The target is an Nlp family transcriptional regulator from Rhodobacterales, or possibly one domain of it. Its site is a largely helical surface with adjoining loops, and the binder is an antibody Fv.

Target sequence: MKVDLHNHEQLKCRLRQAGSSMAEIARALGIKQSSVTVVSQGYRRSHRVQSAIANQLGTTPQELFPDRYAAEEDSAANTT

Starting antibody: VH: QVQLVQSGAEVKKPGASVKVSCKASGYTSIAYWMHWVRQAPGQGLEWMGRINPYNGRTKYAPRLQDRVTMTRDTSTSTVYMELSSLRSEDTAVYYCARNYFFHIAYWGQGTTVTVSS VL: DVVMTQSPLSLPVTLGQPASISCKSSQSLLGKSYEYYFNWFQQRPGQSPRRLIYETSKRASGVPDRFSGSGSGTDFTLKISRVEAEDVGVYYCMQQNNDLGTFGQGTRLEIK

Structure prediction before any mutation:
Amino acid sequence: MKVDLHNHEQLKCRLRQAGSSMAEIARALGIKQSSVTVVSQGYRRSHRVQSAIANQLGTTPQELFPDRYAAEEDSAANTT
Amino acid sequence: QVQLVQSGAEVKKPGASVKVSCKASGYTSIAYWMHWVRQAPGQGLEWMGRINPYNGRTKYAPRLQDRVTMTRDTSTSTVYMELSSLRSEDTAVYYCARNYFFHIAYWGQGTTVTVSS
Amino acid sequence: DVVMTQSPLSLPVTLGQPASISCKSSQSLLGKSYEYYFNWFQQRPGQSPRRLIYETSKRASGVPDRFSGSGSGTDFTLKISRVEAEDVGVYYCMQQNNDLGTFGQGTRLEIK
Repeated sequence: MKVDLHNHEQLKCRLRQAGSSMAEIARALGIKQSSVTVVSQGYRRSHRVQSAIANQLGTTPQELFPDRYAAEEDSAANTT
Repeated sequence: QVQLVQSGAEVKKPGASVKVSCKASGYTSIAYWMHWVRQAPGQGLEWMGRINPYNGRTKYAPRLQDRVTMTRDTSTSTVYMELSSLRSEDTAVYYCARNYFFHIAYWGQGTTVTVSS
Repeated sequence: DVVMTQSPLSLPVTLGQPASISCKSSQSLLGKSYEYYFNWFQQRPGQSPRRLIYETSKRASGVPDRFSGSGSGTDFTLKISRVEAEDVGVYYCMQQNNDLGTFGQGTRLEIK
């Protein structure tokens, strides 16, 4: 399990610039903000949370967290 | 409250272009995707594409990708859809529609575009 | 490309009777690497479409509980337990992912 607190702080900044936040994502998903935070930091994996962050940044979870999807690289080529 | 307000009706000749605007208000986030959907008279809904107003990334329906361009102006909370090389088959009501996270939640009032010779 | 196929395309129904609309996708909407979301929209005569059901079975705010959605994979259903006059209109299913969106052809509900 790989933790990246620097990337987490950058994601918070990018979300703020987009007019979003980890808190807004948590409210939309009906979960605690700490659950979004631990996924953003890399302590946990959640496709649902990773997809929500990527959605708010106008990208895909595979582009945003490439190391968390490495085993699905061939499958991602077939998703479009 | 969230509102999507579109520009007024347009009458165009074949071969021309049309540019429709959609202004969002009551939304605090610019991150939610904006879609364009059209409906020819008596016909169903056709998805045309989407734009992310935050970063300007677009994805277009394959059938329209050669003729459609979507842009945004973040300072006015407005997105634009331009359709070129108009044909009579492009006569339709054009809607903007905006996501809440993963699904369309809000619709504009529609803009009628009539293409006639 | 995902194709969404609705049936029936025309649905005359007697007031107070149930109605059921089917929507089938050409590909399974169960995916682990991408966000496939299935929704229903209602378009009343002369109006813009409105959100009816999102995430397969969740009713949008202000939608009566006589509307219900169900399904998974390729097969999805919208049900109205007792049709009322205000339910007249065209119903569209839609799938969305991070890349493309696709509507069904629409089902026109009429009171006979």

All structures here are predicted, and every judgment of binding is computed from them rather than measured. Numbering runs sequentially along each chain. Antibody residues are always marked heavy or light, and unmarked residues belong to the target. Each round modifies the baseline, the best design so far.

Round 1 tries heavy F101I + light G31Y. The CDR-H3 phenylalanine lies against E24, I25, A28 and Q56, while the CDR-L1 glycine has no regular partner. Next to the starting design, the variant is predicted to bind better, and it becomes the baseline. The isoleucine meets A28, A52, N55 and Q56, and the tyrosine grazes Q62. The antibody shifts, giving up some hydrogen bonds but forming a salt bridge from light E55 to R48, which may contribute to the gain.

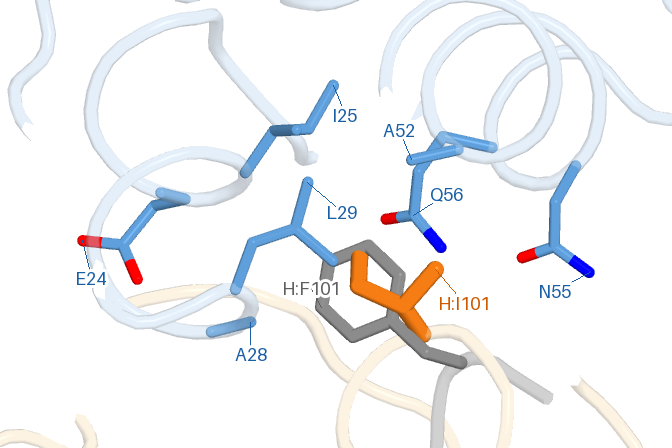
Heavy F101I near A28, A52 and Q56, with the old side chain gray, the new one orange and target residues blue. These views use one predicted model apiece and draw its polar contacts as dashes; a bond that most other predictions lack is treated as absent in the text.

Round 2 tries heavy Y32K + light Y36S. The first tyrosine, in CDR-H1, hydrogen-bonds to E24; the second, in CDR-L1, rests against H47, R48 and S51. With these substitutions, modelled binding appears diminished. No reliable pose emerges, so the cost of removing two aromatic faces is only a guess at the cause.

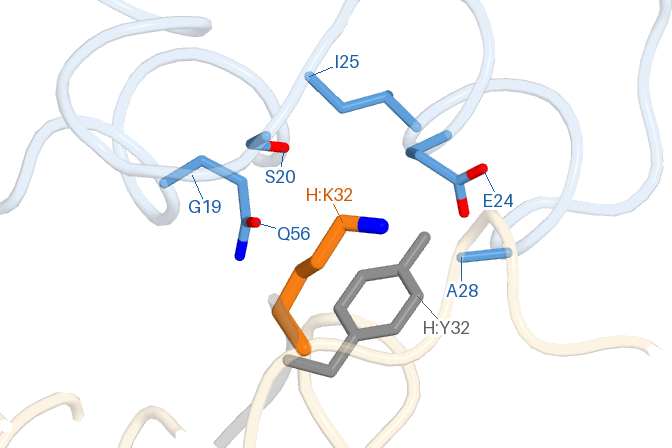
Heavy Y32K, overlaid on the earlier pose, beside E24 and Q56.

Round 3, heavy Y32M + heavy F102Y, changes the same E24 partner and a CDR-H3 ring seated against L29, S51 and A52. The predicted complex is far less stable. Its geometry is uncertain, but methionine cannot replace tyrosine's hydroxyl, and an added hydroxyl may fit poorly near L29.

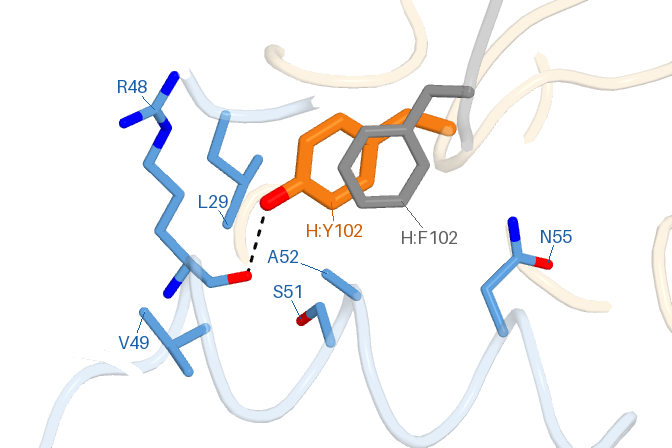
Heavy F102Y beside L29, S51 and A52.

Round 4 tries light S33N + light D99Y. The CDR-L1 serine hydrogen-bonds to S51, and the CDR-L3 aspartate has no consistent contact. The prediction is improved binding, and both substitutions are kept. The asparagine only brushes H47 and T79, but the tyrosine bonds to the T59 backbone and leans on T60. In the shifted pose, heavy S29 and heavy I30 bond to the A18 backbone, so some benefit may be indirect.

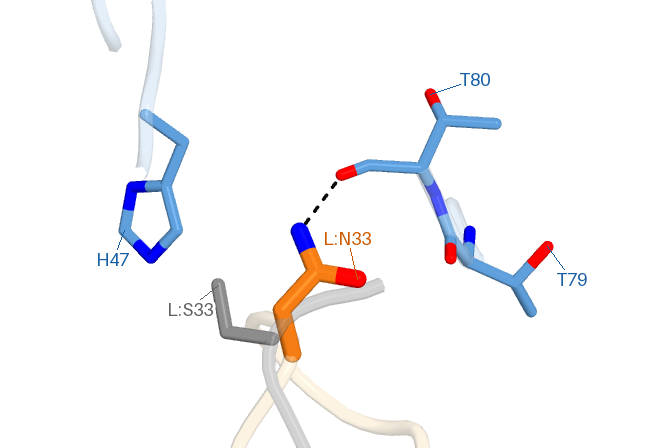
Light S33N near H47 and T79, with the old binder overlaid on the new pose.

Round 5, heavy N52Y + light N33T, replaces a CDR-H2 asparagine lying against G58 and the asparagine that brushes H47 and T79. The computed verdict is weaker binding. The tyrosine covers L57 and G58 and bonds to the Q56 backbone, while the threonine meets H47. Two bonds to A18 disappear, perhaps outweighing these additions.

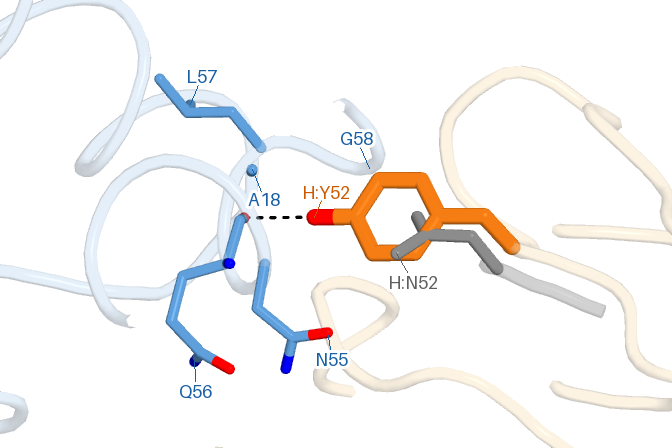
Heavy N52Y beside Q56, L57 and G58.

Round 6 tries heavy Y54W + heavy N99Y. The CDR-H2 tyrosine sits against Q17, A18 and L57, and the CDR-H3 asparagine skims N55. Against the baseline, the variant is expected to bind far worse. Both new rings make only glancing contact, and the antibody shifts, losing backbone bonds to A18. The added bulk probably disturbs its seating.

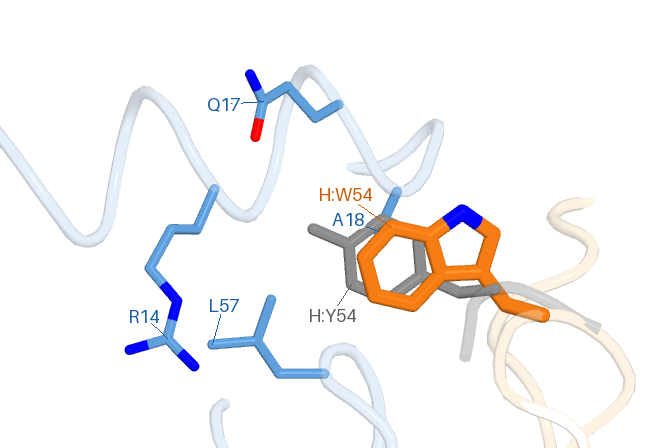
Heavy Y54W beside Q17, A18 and L57.

Round 7 makes the single substitution heavy N52H, at the asparagine resting on G58. In its presence, predicted binding is greatly enhanced, and it joins the baseline. Histidine lies against L57 and G58 and hydrogen-bonds to the backbones of N55 and G58, although heavy W33 loses its bond to the N55 backbone. A compact ring with two nitrogens seems well suited to this spot, where glycine leaves the target's main chain accessible.

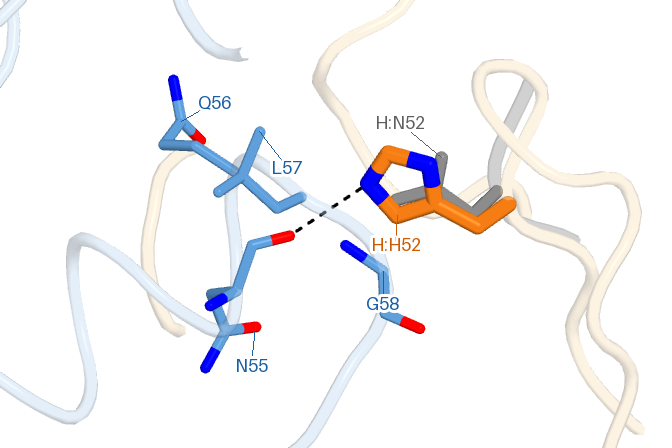
Heavy N52H beside N55, L57 and G58.

Round 8, heavy H52T + heavy F102D, replaces that backbone-binding histidine and the phenylalanine contacting L29, R48, S51 and A52. The modelled complex is much less stable. Threonine retains only contact with G58, and aspartate scarcely reaches L29 and N55. Lost hydrogen bonds and a charge beside a nonpolar patch could both be responsible.

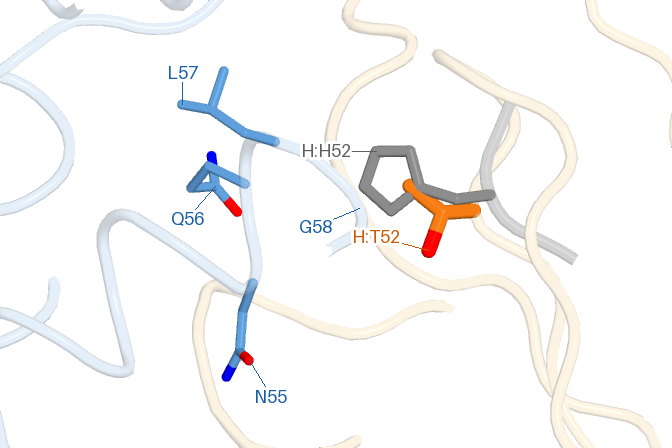
Heavy H52T beside N55, L57 and G58.

Round 9 tries heavy I101N + light Y36Q. The isoleucine fits against A28, A52 and Q56, while the tyrosine now just skims H47, R48 and S51. The calculation indicates severely impaired binding. The asparagine keeps A28 and makes a backbone bond to N55, but the glutamine finds no lasting partner, and heavy F102 leaves L29 as the pose moves. Weakened hydrophobic packing is a likely cause.

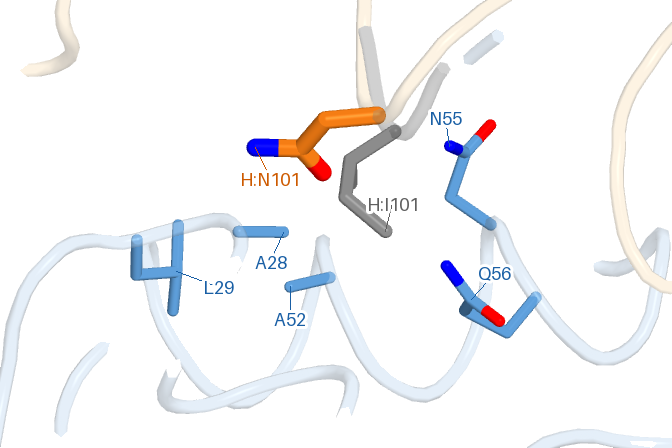
Heavy I101N beside A28, A52 and Q56.

Round 10, heavy N99T, changes the asparagine that skims N55. Predicted binding holds about steady, and the baseline stays. Threonine has no persistent contact, suggesting that the original touch matters little. A few light-chain contacts appear without evident benefit.

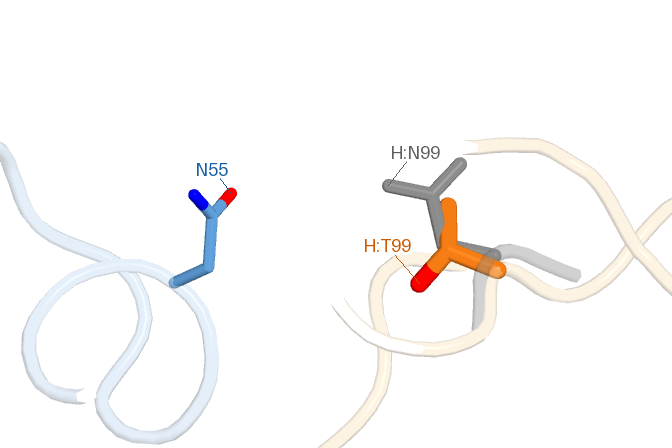
Heavy N99T near N55.

Round 11 tries heavy Y54P + heavy F102W. The tyrosine hydrogen-bonds to Q17 and touches A18 and L57; the phenylalanine occupies the patch around L29 and A52. Compared with the baseline, the variant is predicted to bind far worse. Tryptophan keeps most of that patch, but proline reaches only A18, and two CDR-H1 bonds to A18 vanish. Losing the tyrosine may loosen this edge, though tryptophan's size could also matter.

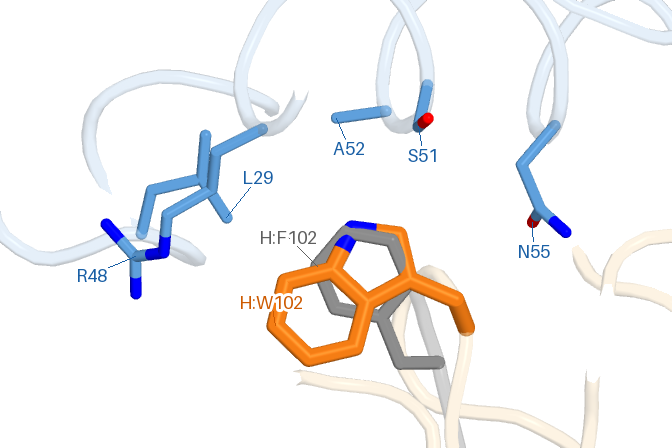
Heavy F102W beside L29, R48 and A52.

Round 12, heavy H52R + light Y37L, replaces the histidine bonded to N55 and G58 and a CDR-L1 tyrosine grazing S51. With this pair, computed binding appears sharply diminished. There is no dependable pose to explain why, although arginine may be too long for the histidine's place.

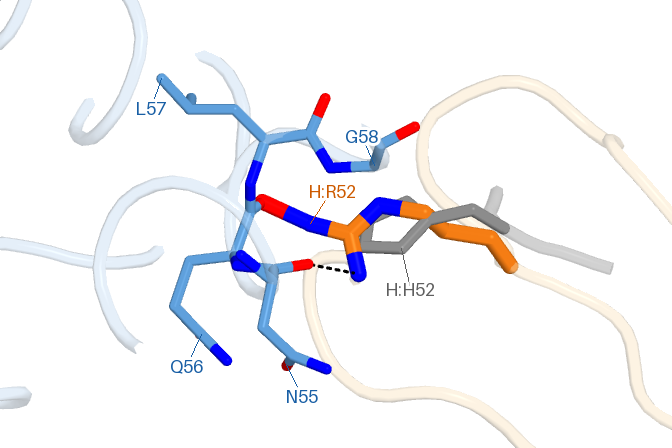
Heavy H52R with N55, L57 and G58.

Round 13 tries heavy N55F + heavy R57S in CDR-H2. The asparagine bonds to the L57 and G58 backbones, while the arginine bonds to T59 and forms a salt bridge with E63. The resulting complex is predicted to be far less stable. Phenylalanine lies against A18 and L57, and serine bonds to the G58 backbone. Bonds from CDR-H1 to A18 and from heavy H52 to N55 are lost as well, suggesting wider damage to backbone recognition.

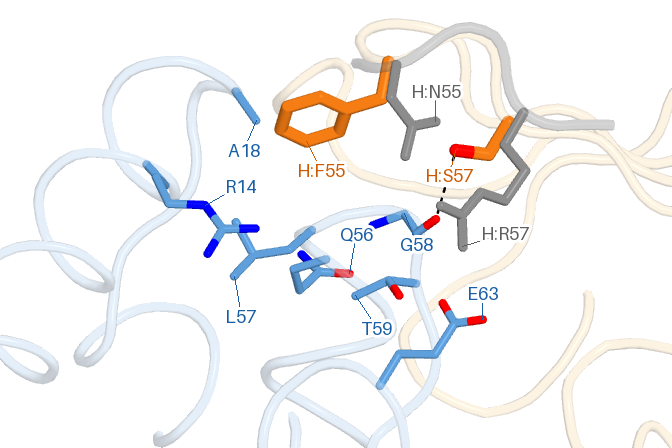
Heavy N55F + heavy R57S near L57, G58, T59 and E63.

Round 14, heavy Y32H + heavy H52Q, changes the tyrosine contacting E24 and Q56 and the histidine bridging N55 and G58. Modelling points to impaired binding. In a shifted pose, the new histidine hardly reaches E24 or Q56, and glutamine bonds to the N55 and Q56 backbones. Either the shorter ring or the altered bonding pattern could account for the decline.

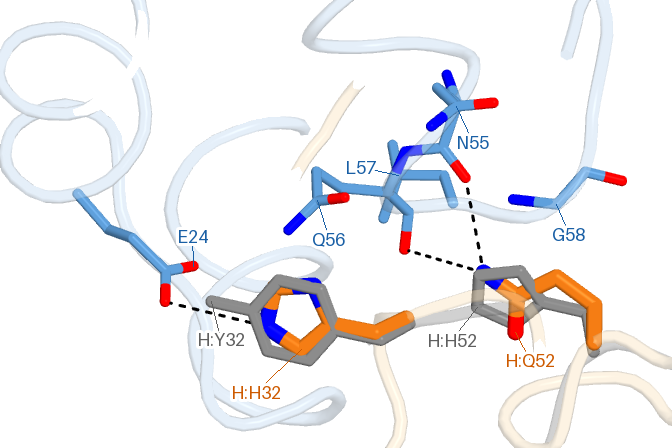
Heavy Y32H + heavy H52Q near E24, N55, Q56 and G58.

Round 15, heavy R57A + light Y36N, removes the arginine paired with T59 and E63 and the tyrosine skimming H47, R48 and S51. The computed verdict is little change, and neither is kept. Alanine merely grazes G58, and asparagine R48. The salt bridge thus seems dispensable, perhaps because water competes for its charges, which casts suspicion on heavy N55F in round 13.

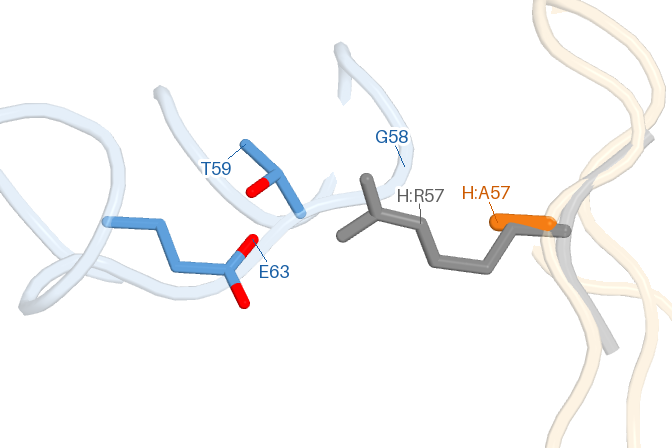
Heavy R57A near G58, T59 and E63.

Round 16 tries heavy Y100F + light Y99K. The CDR-H3 tyrosine bonds to E24 and rests on A28, while the CDR-L3 tyrosine now only brushes T60. The variant is expected to bind about as well as the baseline, which stands. Phenylalanine retains A28, and lysine grazes T80. The hydroxyl's bond appears unnecessary, possibly because heavy Y32 also engages E24.

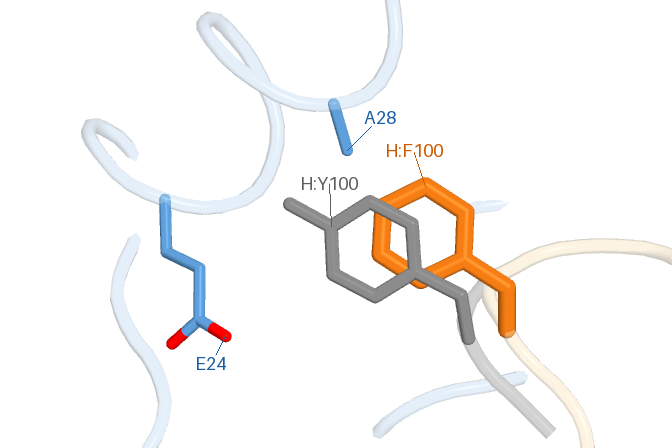
Heavy Y100F beside E24 and A28.

Round 17 tries heavy A31N + light N33W. The CDR-H1 alanine nestles against A18 and Q56, bonding backbone to backbone with A18; the asparagine now has no stable contact. With both substitutions, predicted binding is greatly diminished. The new asparagine adds a bond to E24 and tryptophan meets H47, but heavy S29 loses its A18 bond and light Y31 loses H47. Crowding is possible, though these exchanges hardly explain so large a decline.

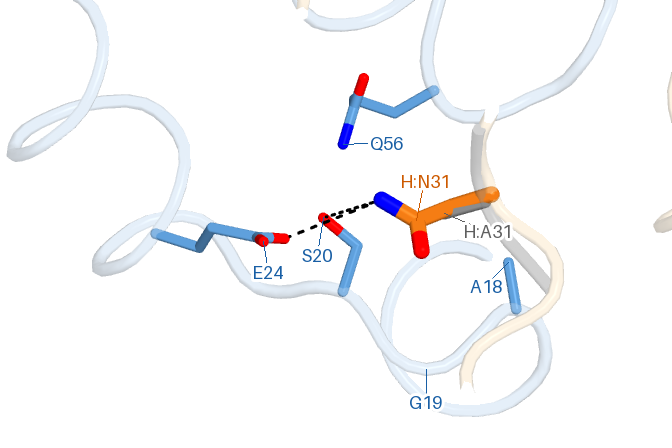
Heavy A31N beside A18, S20, E24 and Q56.

Round 18, heavy Y100G + light Y31R, replaces one tyrosine contacting E24 and A28 and another resting on H47. The modelled complex is about equally stable, so the baseline stays. Glycine just reaches Q56, and arginine brushes A77 and N78. Neither ring seems essential, although a new backbone bond from heavy I101 to N55 may compensate.

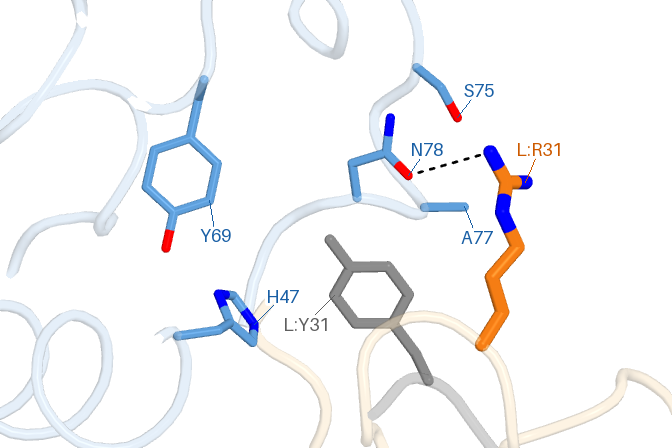
Light Y31R near H47, A77 and N78.

The best design is the baseline from round 7, carrying heavy N52H + heavy F101I + light G31Y + light S33N + light D99Y. It is predicted to bind far better than the starting antibody, with a confidently modelled interface.

Final antibody: VH: QVQLVQSGAEVKKPGASVKVSCKASGYTSIAYWMHWVRQAPGQGLEWMGRIHPYNGRTKYAPRLQDRVTMTRDTSTSTVYMELSSLRSEDTAVYYCARNYIFHIAYWGQGTTVTVSS VL: DVVMTQSPLSLPVTLGQPASISCKSSQSLLYKNYEYYFNWFQQRPGQSPRRLIYETSKRASGVPDRFSGSGSGTDFTLKISRVEAEDVGVYYCMQQNNYLGTFGQGTRLEIK

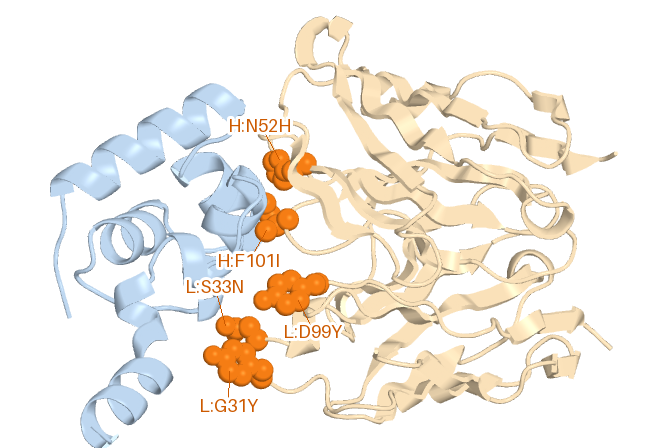
The whole final complex, with the target pale blue, the binder pale orange and side chains that differ from the start as orange spheres.

For this target, the predictions favor a heavy chain that recognizes exposed backbone in two places. Around G58, they favor compact hydrogen-bonding side chains: heavy H52, the only gain traced to a single substitution, and probably heavy N55. Around A18, they favor preserving the bonds from heavy S29, heavy I30 and a small heavy A31, with heavy Y54 alongside and heavy Y32 reaching E24. The patch formed by A28, L29 and A52 appears to suit the nonpolar side chains of heavy I101 and heavy F102, though that evidence comes from paired substitutions.

Heavy positions 57, 99 and 100 and light positions 31, 36 and 99 tolerate at least some replacements. The changes to avoid, as modelled, are polar or charged groups on the hydrophobic patch, replacement of heavy H52, and bulk that adds local contacts at the expense of the backbone bonds to A18.